Our target was the DNA repair protein RecO from Bacteroidota, possibly just one domain of it: MLTTNSNHTVNAITLRYLKYGDSSLIVSCYTLQYGLQSYMLKGVLSKGQKKIPRSFFEPLTILELQATENPENRLGFIKEAKVGYPFKSIPYDLNKKSLVFFLSEIIYQVVREEQSSNLLLYNYIYEKIIWLDKNQNVGIFHIKMMLDLTKYIGFYPNISNQKAPYFDLESGCMALIKPEDNYIKDPIKTYWLKILGIEFDEILEIQITKKYKLDILNSVIRYFELHLQQFKPPKSKKVLNEIFKTI

Our starting binder was this nanobody: QVQLVESGGGSVQPGGSLRLSCVVSGYTFSIDEMGWFRQVPGKGLEWVSGIFTNTGSTYYADSVKGRFTISQDNAKNTVYLQMNSLKPEDTAMYYCAAVGITGGGEYEYDYWGKGTQVTVSS

Predicted starting complex, target first:
């Protein structure tokens, strides 16, 4: 039997939190060392013992924790937290805040299916949060990120036959014959191919009308619904759609 | 749509036991956490216990720790609250509640049952 109460340094990205009792939180984090983990944090809402700001638990905040781990499927415990990467823009930019709220819901659903840590996925998410903090004109960031995430979870689109007129969302492949249900065609298909074919830095150069952004996002959400078991469209989609109407 | 139905309440003498059940229907795979709350007339809701439905991890309010046990049977879509060594101050309306798999930042219990009465009196 291993001890469960030693403190460890944990590199964590916050996803969501729940208040419980009078002054305590349950915090869900995606961690480098342990994958998705939940942590108790007692007393953080009380004024007399406030060592850890509440702002640390806003979605997709990058932290370094001193925490216990629970190998017998019990909640861990946060003892200390400090900033792992200090945001320069995300907390002050409404569009970026909306994107991180939306993506925290997507990322939670992606990583909850994983049984262990995934170094490549953690590093991808970490790097792209930082990229978002540093860049402007990021209107398709969430779309590019969602499509990239499919690489780590086993249903990356197969676009090897780009001359085909359809992409079949159910099979995840290009199709010569119109599928009966759940497919995309031009112009949405061409936008998928463009987004899949570029490096992340190149998204700044893609011009997409507001109408097509919504259509592309909806098709990517449908792709997730078809391939990720138990997936539900994020609650924040309505807020994100309202922001897209203003951009 | 998710629905929660509690049962198993009743009257018991101090030191007795009851087991509450909460049956979940609708989109049950969209539930990550279940919890029990209680309300004494004239007081606010008090959180009692919670469970992560995927991992089975449990947690409790200090006032019930060691006396109450939350558990689940996923095959029946049911969460239980075993209440032992009951005290008169445990008298309350008991509610089960659920958190979905969506929601970022601060999230709350989205779904609530109608409650079941527990009365502990000599």
């Amino acid at each position: 039997m291993l001890t469960t109460n030693s403190n460890h340094t944990v590199n964590a990205i916050t996803l969501r939190y729940l208040k419980y009792g009078d002054s305590s939180l349950i915090v869900s984090c995606y961690t480098l060392q342990y994958g998705l983990q939940s942590y108790m944090l007692k007393g953080v809402l009380s004024k007399g013992q406030k060592k850890i700001p509440r702002s640390f638990f806003e979605p997709l905040t990058i932290l370094e924790l001193q925490a216990t781990e629970n190998p017998e499927n019990r909640l861990g415990f946060i003892k200390e937290a400090k900033v792992g990467y200090p945001f320069k823009s995300i907390p002050y930019d409404l569009n970026k805040k909306s994107l991180v709220f939306f993506l925290s819901e997507i990322i939670y659903q992606v990583v909850r299916e994983e049984q262990s840590s995934n170094l490549l996925l953690y590093n991808y998410i970490y790097e792209k949060i930082i990229w978002l903090d540093k860049n402007q004109n990021v209107g398709i960031f969430h779309i590019k990120m969602m499509l990239d995430l499919t690489k780590y979870i086993g249903f990356y689109p197969n676009i090897s036959n780009q001359k085909a007129p359809y992409f079949d969302l159910e099979s995840g492949c290009m199709a010569l014959i119109k599928p009966e249900d759940n497919y995309i065609k031009d112009p949405i298909k061409t936008y998928w191919l463009k987004i899949l074919g570029i490096e992340f830095d190149e998204i700044l150069e893609i011009q997409i009308t507001k109408k097509y952004k919504l259509d592309i996002l909806n098709s990517v959400i449908r792709y997730f619904e078809l391939h990720l078991q138990q997936f539900k469209p994020p609650k924040s989609k309505k807020v994100l759609n309202e922001i897209f109407k203003t951009i | 749509q998710v629905q929660l139905v509690e049962s198993g309440g009743g009257s018991v003498q101090p030191g007795g036991s009851l087991r509450l059940s909460c049956v979940v229907s609708g989109y049950t795979f969209s539930i990550d956490e279940m919890g029990w709350f209680r309300q004494v007339p004239g007081k606010g809701l008090e959180w009692v216990s919670g469970i992560f439905t995927n991992t089975g991890s449990t947690y409790y309010a200090d006032s019930v720790k060691g006396r109450f046990t939350i558990s689940q049977d996923n095959a029946k879509n049911t969460v239980y609250l075993q209440m032992n060594s009951l005290k008169p101050e445990d008298t309350a309306m008991y509610y089960c509640a659920a958190v979905g798999i969506t929601g970022g930042g601060e999230y709350e219990y989205d779904y609530w049952g109608k409650g079941t009465q527990v009365t502990v009196s000599s």

We numbered each chain sequentially, without an antibody numbering scheme. The site on RecO included strand residues L15 to Y20, a loop around N73, helix residues E105 to R112, and the stretch from Q230 to K235. The nanobody's CDR3 lay along the strand, its CDR2 met the N73 loop, and its CDR1 reached R112 and Q230.

All the structures and effects here are a model's predictions, plausible but never verified by experiment. Each round made one substitution in the best design so far, which we call the reference.

## Round 1: E106→Y

Within CDR3, E106→Y decreased the binder's predicted affinity. The glutamate had rested against RecO's Y17 and K19, forming a salt bridge with the lysine. With tyrosine, the model found no reliable pose, perhaps because that charge pairing was gone.

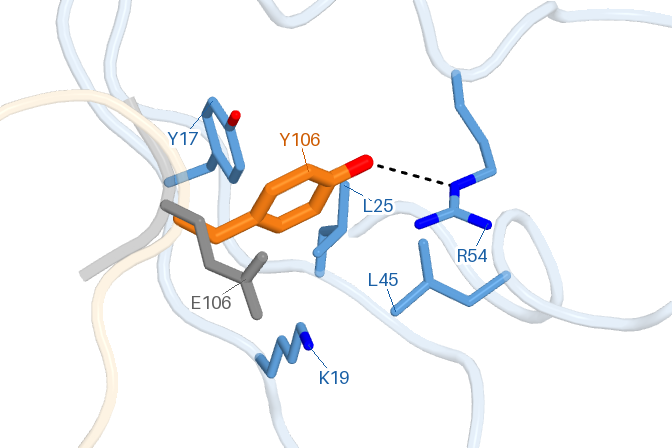
E106→Y near RecO's Y17 and K19, with the old side chain gray, the new one orange and target residues blue. The close-ups each come from a single predicted structure, whose polar contacts are dashed; the text counts only contacts that most of the models share.

## Round 2: T102→R

The T102→R change in CDR3 seemed to hurt predicted binding, and left the pose uncertain. Threonine had touched RecO's K235 while its backbone hydrogen-bonded to R16. A long, positive side chain probably fitted poorly between those positive neighbours.

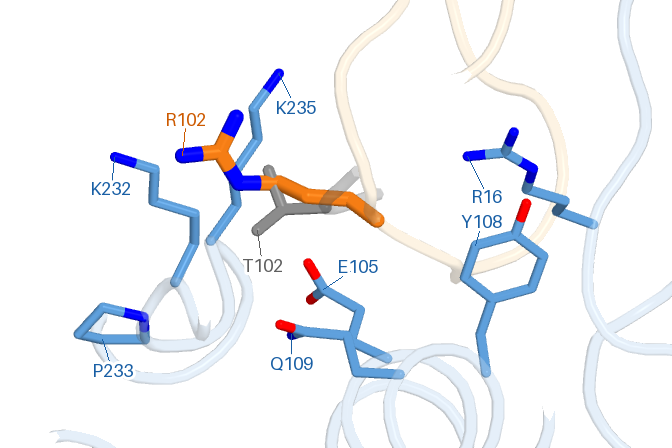
T102→R amid RecO's R16, E105, K232 and K235.

## Round 3: E106→G

We tried E106→G, and modelled binding dropped, again without a trustworthy pose. Glycine could offer neither the packing on RecO's Y17 nor the salt bridge to K19. Since a large and a tiny replacement had both lost ground, the acid itself likely mattered.

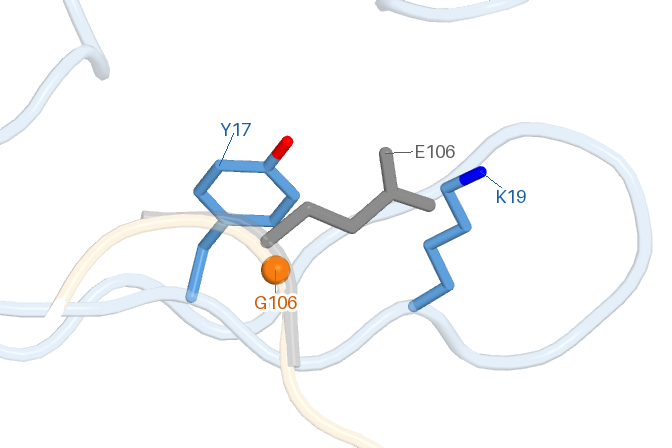
E106→G beside RecO's Y17 and K19.

## Round 4: E33→H

When E33→H was introduced in CDR1, the predicted complex was tighter. Glutamate had only grazed RecO's L18 and I26, whereas histidine settled against L18. A largely neutral ring plausibly suited this hydrophobic patch better than a charge did. This design became the reference.

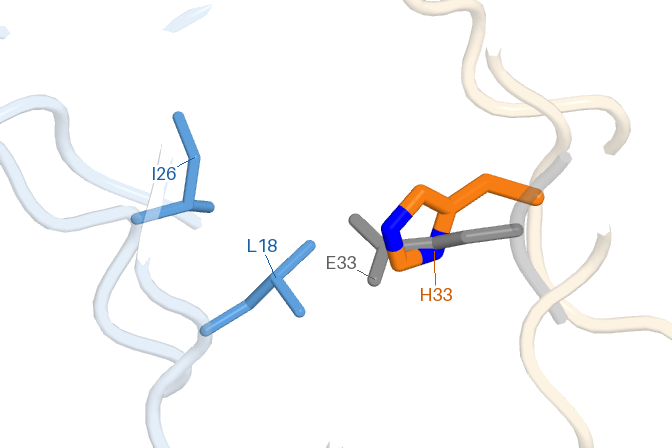
E33→H beside RecO's L18 and I26.

## Round 5: F29→N

With F29→N in CDR1, the binder appeared to bind about as tightly in the model. The ring had leaned on RecO's Q230, while asparagine merely brushed K232. A backbone hydrogen bond from the binder's G105 to RecO's L15 also disappeared, at no evident cost. We kept F29.

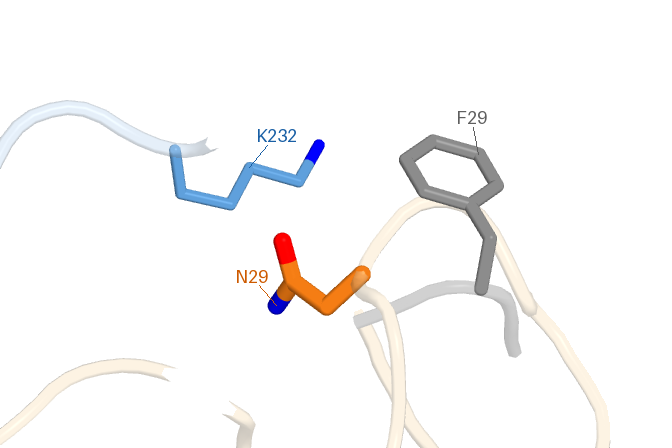
F29→N near RecO's K232, with the old binder laid onto the new pose.

## Round 6: I101→L

Within CDR3, I101→L lowered the computed affinity. Isoleucine had lain against RecO's R112, and leucine reached both R112 and Q230. The contacts did not explain the loss, though isoleucine's branch near the backbone may have helped shape the loop.

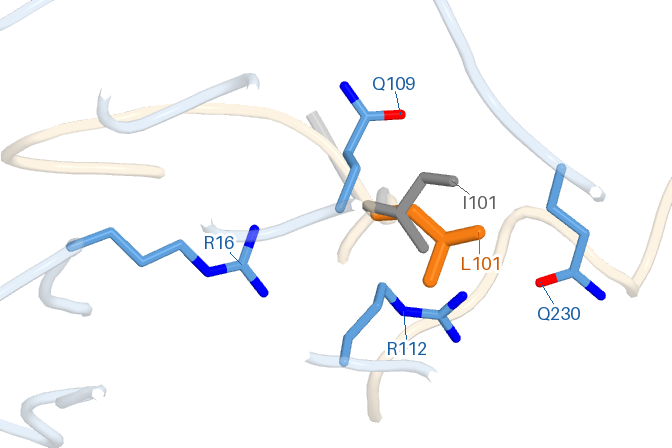
I101→L among RecO's R16, Q109, R112 and Q230.

## Round 7: G103→V

The G103→V change in CDR3 seemed to hurt badly, by the model's estimate. Glycine's backbone had hydrogen-bonded to RecO's R16 and E105, but with valine no dependable pose emerged. A branched side chain may have crowded the spot or restricted the backbone.

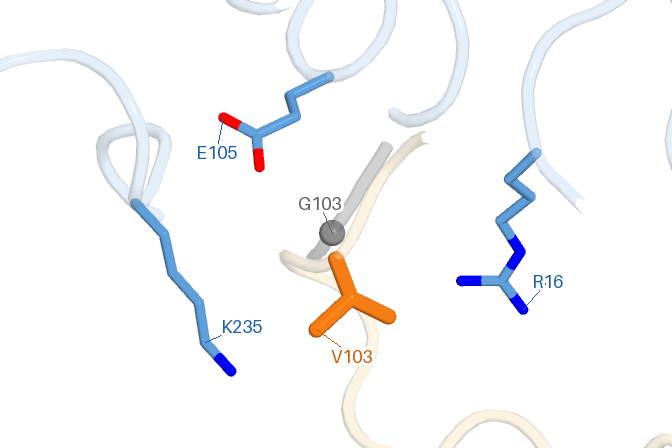
G103→V near RecO's R16, E105 and K235.

## Round 8: Y107→L

We tried Y107→L in CDR3, and predicted binding rose sharply. Leucine kept tyrosine's packing on RecO's R16 and Y17 and the backbone pairing with Y17, but gave up L18. The binder's V99 now met L18, and the backbone of its I101 gained a hydrogen bond to R16. The smaller side chain probably let the loop sit more snugly. This became the reference.

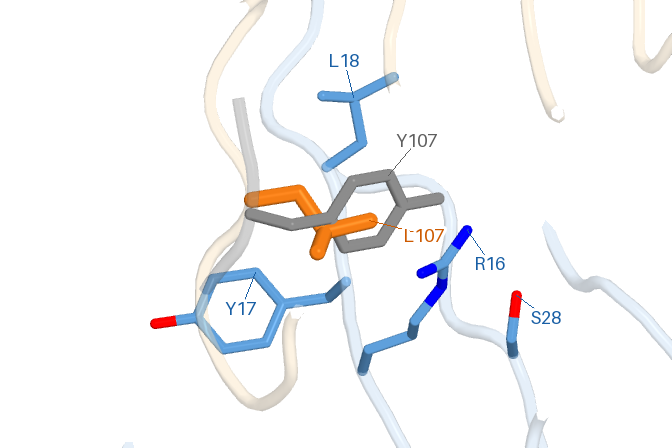
Y107→L against RecO's R16, Y17 and L18.

## Round 9: S57→R

When S57→R was introduced in CDR2, the modelled complex was tighter. Serine had touched RecO's N73 and hydrogen-bonded to its backbone. Arginine still lay against N73, but bonded to the backbone of R74 and formed a salt bridge with E69, so its reach and charge likely both helped.

Nearby, the backbones of the binder's T55 and G56 gained hydrogen bonds to N73, and its F52 met RecO's L75, although its H33 left L18. We carried R57 into the reference.

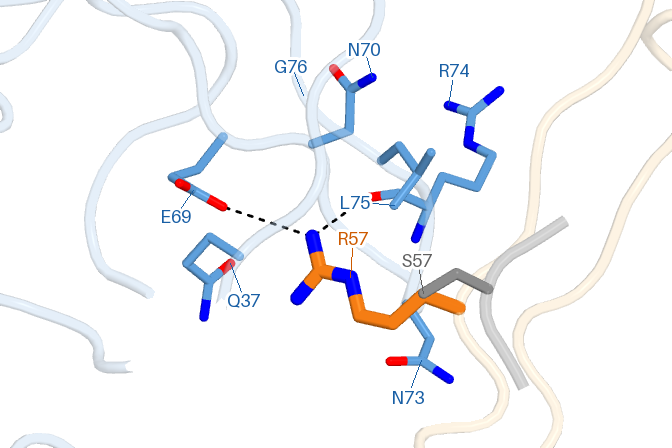
S57→R beside RecO's E69, N73 and R74.

## Round 10: I31→F

With I31→F in CDR1, the binder was predicted to bind less tightly. Isoleucine had skimmed RecO's R112, and phenylalanine found no lasting partner. The binder's I101 gained RecO's Q109, but its F29 left Q230 and its T55 lost the bond to N73. The added bulk may have shifted the loops.

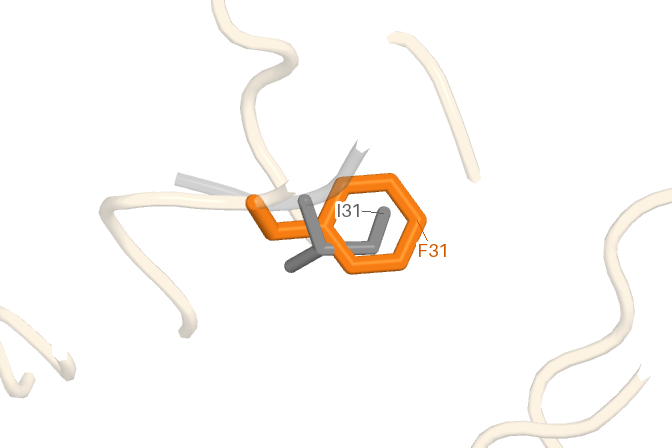
I31→F, with no target residue close enough to be drawn.

## Round 11: F29→S

Within CDR1, F29→S left the predicted affinity essentially unaltered. Serine touched RecO's Q230 as the ring had, and the binder's L107 picked up L18. Together with the asparagine result, this suggested that the ring was dispensable. The reference stayed.

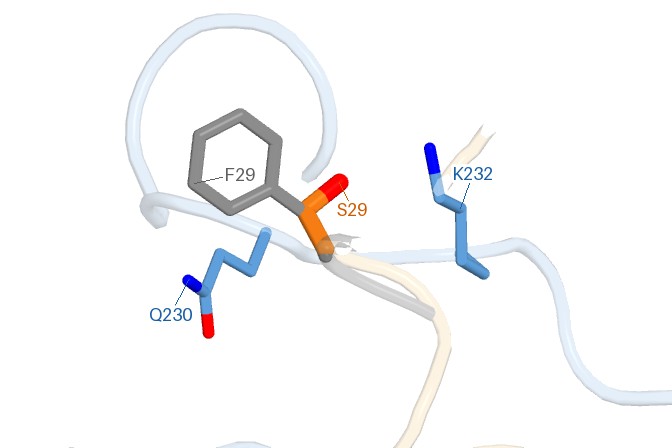
F29→S near RecO's Q230 and K232.

## Round 12: T58→W

The T58→W change in CDR2 seemed to do little to computed binding. Tryptophan preserved threonine's backbone pairing with RecO's N73 and L75, and added packing on N73 and R74. The binder's Y27 also reached RecO's K232. However, its T55 and G56 lost their bonds to N73 and its Y60 left R74, so gains and losses perhaps cancelled. We kept T58.

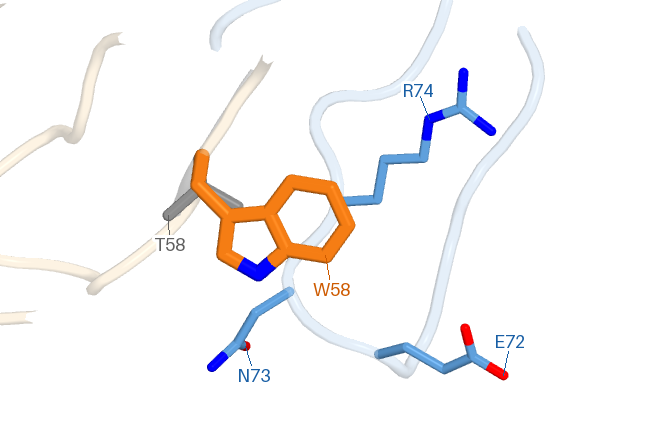
T58→W beside RecO's E72, N73 and R74.

## Round 13: G103→T

We tried G103→T, and binding fell steeply, according to the model. No convincing pose remained to preserve glycine's backbone bonds to RecO's R16 and E105. Polar threonine had fared like nonpolar valine, which pointed to size or backbone freedom as the problem.

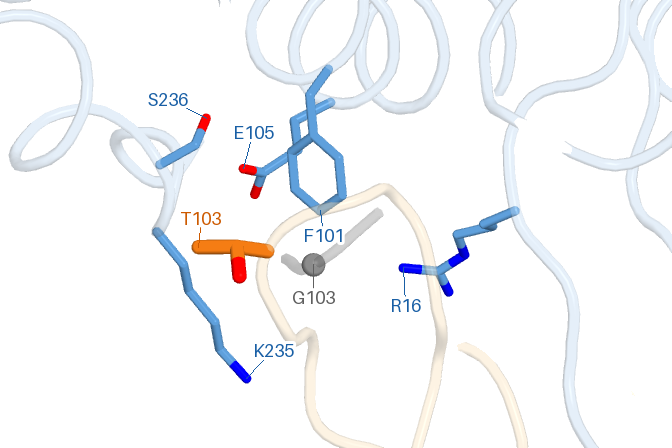
G103→T near RecO's R16, F101, E105 and K235, with the variant laid onto the earlier design's pose.

## Round 14: S30→A

When S30→A was introduced in CDR1, the predicted complex was about as tight as before. Alanine rested on RecO's K232, which serine had hardly reached, and the binder's L107 met RecO's L18. Those contacts apparently added little, and we kept S30.

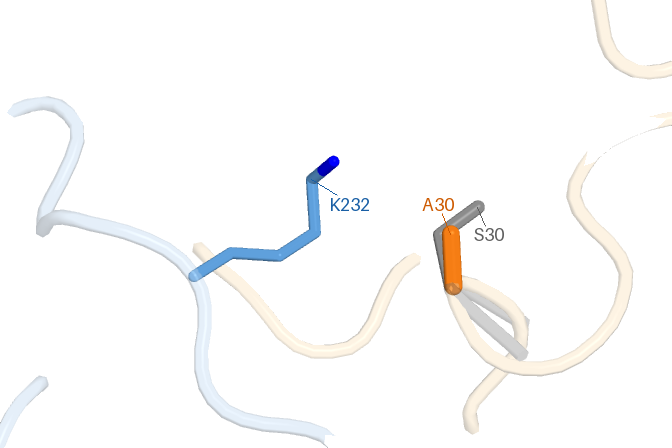
S30→A beside RecO's K232.

## Round 15: G56→H

With G56→H in CDR2, the binder appeared to hold on about as well in the model. The backbone hydrogen bond to RecO's N73 survived, and the binder's L107 again touched RecO's L18. This position evidently had room for a ring but no use for it, so the reference stood.

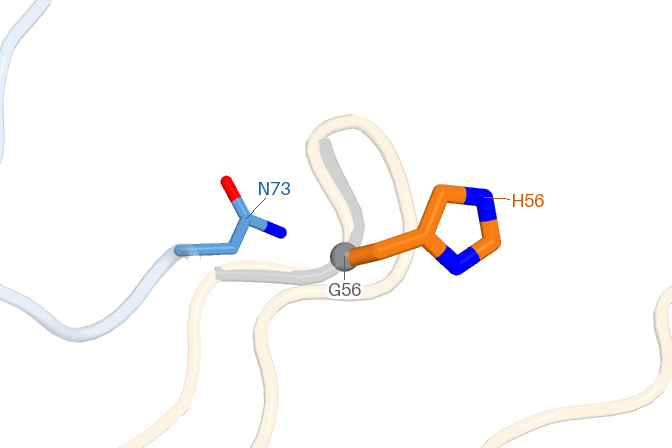
G56→H beside RecO's N73.

## Round 16: T58→D

Within CDR2, T58→D made no real difference to predicted affinity. Aspartate formed a salt bridge with RecO's R74 and kept the backbone pairing with L75, but both it and the binder's G56 lost their bonds to N73. As with tryptophan, a new contact seemed to come at the expense of old ones. We kept T58.

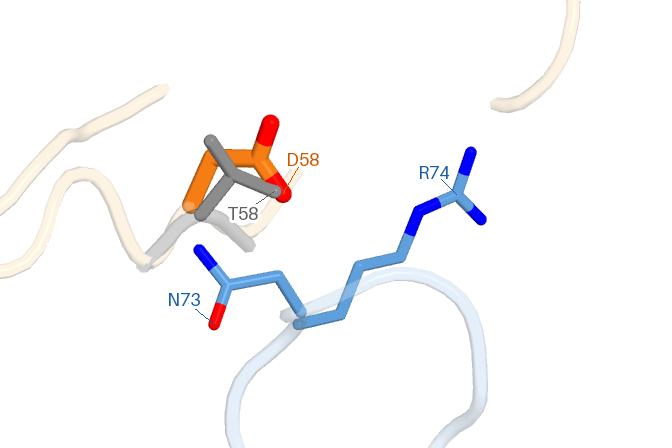
T58→D beside RecO's N73 and R74.

## Round 17: T55→V

The T55→V change in CDR2 seemed to hurt modelled binding severely. Threonine's backbone had bonded to RecO's N73, whereas valine made no persistent contact, though the binder's H33 regained RecO's L18. That bond had vanished harmlessly in round 12, so its loss alone could not explain the drop. The hydroxyl may have helped hold the loop's shape.

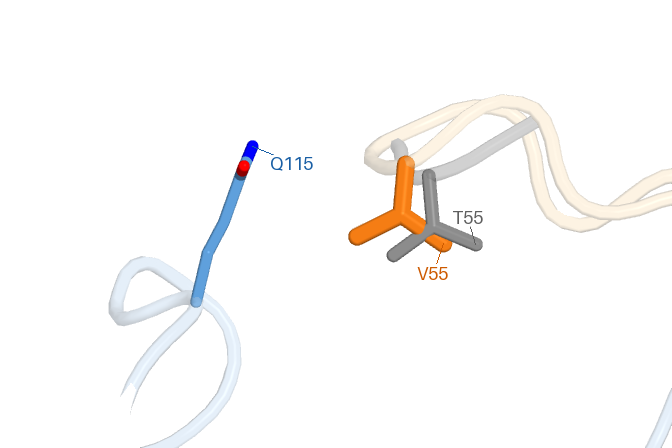
T55→V near RecO's Q115.

## What the predictions favored

The best design was the reference from round 9, carrying E33→H, Y107→L and S57→R. It had a confidently modelled interface and far better predicted binding than the start.

Its sequence was: QVQLVESGGGSVQPGGSLRLSCVVSGYTFSIDHMGWFRQVPGKGLEWVSGIFTNTGRTYYADSVKGRFTISQDNAKNTVYLQMNSLKPEDTAMYYCAAVGITGGGELEYDYWGKGTQVTVSS

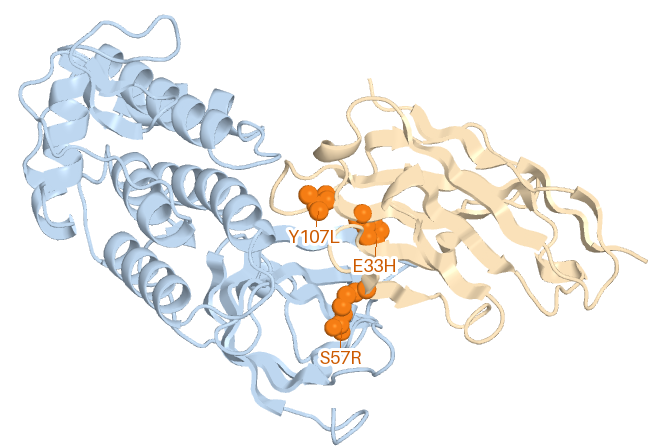
The final complex, with RecO pale blue, the binder pale orange and the side chains that differ from the start as orange spheres.

The predictions favored a CDR3 that held RecO's R16 and Y17 through backbone hydrogen bonds. On the binder, that went with glycine at 103, threonine over arginine at 102, isoleucine over leucine at 101, an acid at 106 facing RecO's K19, and leucine over tyrosine at 107. In CDR2, they favored threonine at 55 and a long, positive side chain at 57 to reach RecO's E69. In CDR1, histidine did better than glutamate at 33, near the target's hydrophobic patch.

The binder's D32, D62 and D110 also paired with positive RecO residues, and its F52 and Y59 covered RecO's I26 and L75, but none of these was varied. Binder positions 29, 30, 56 and 58 tolerated the changes tried without gaining from them. Above all, the predictions argued against branched side chains at 103 and valine at 55, and also against losing the acid at 106, adding positive charge at 102 or placing a bulky ring at 31.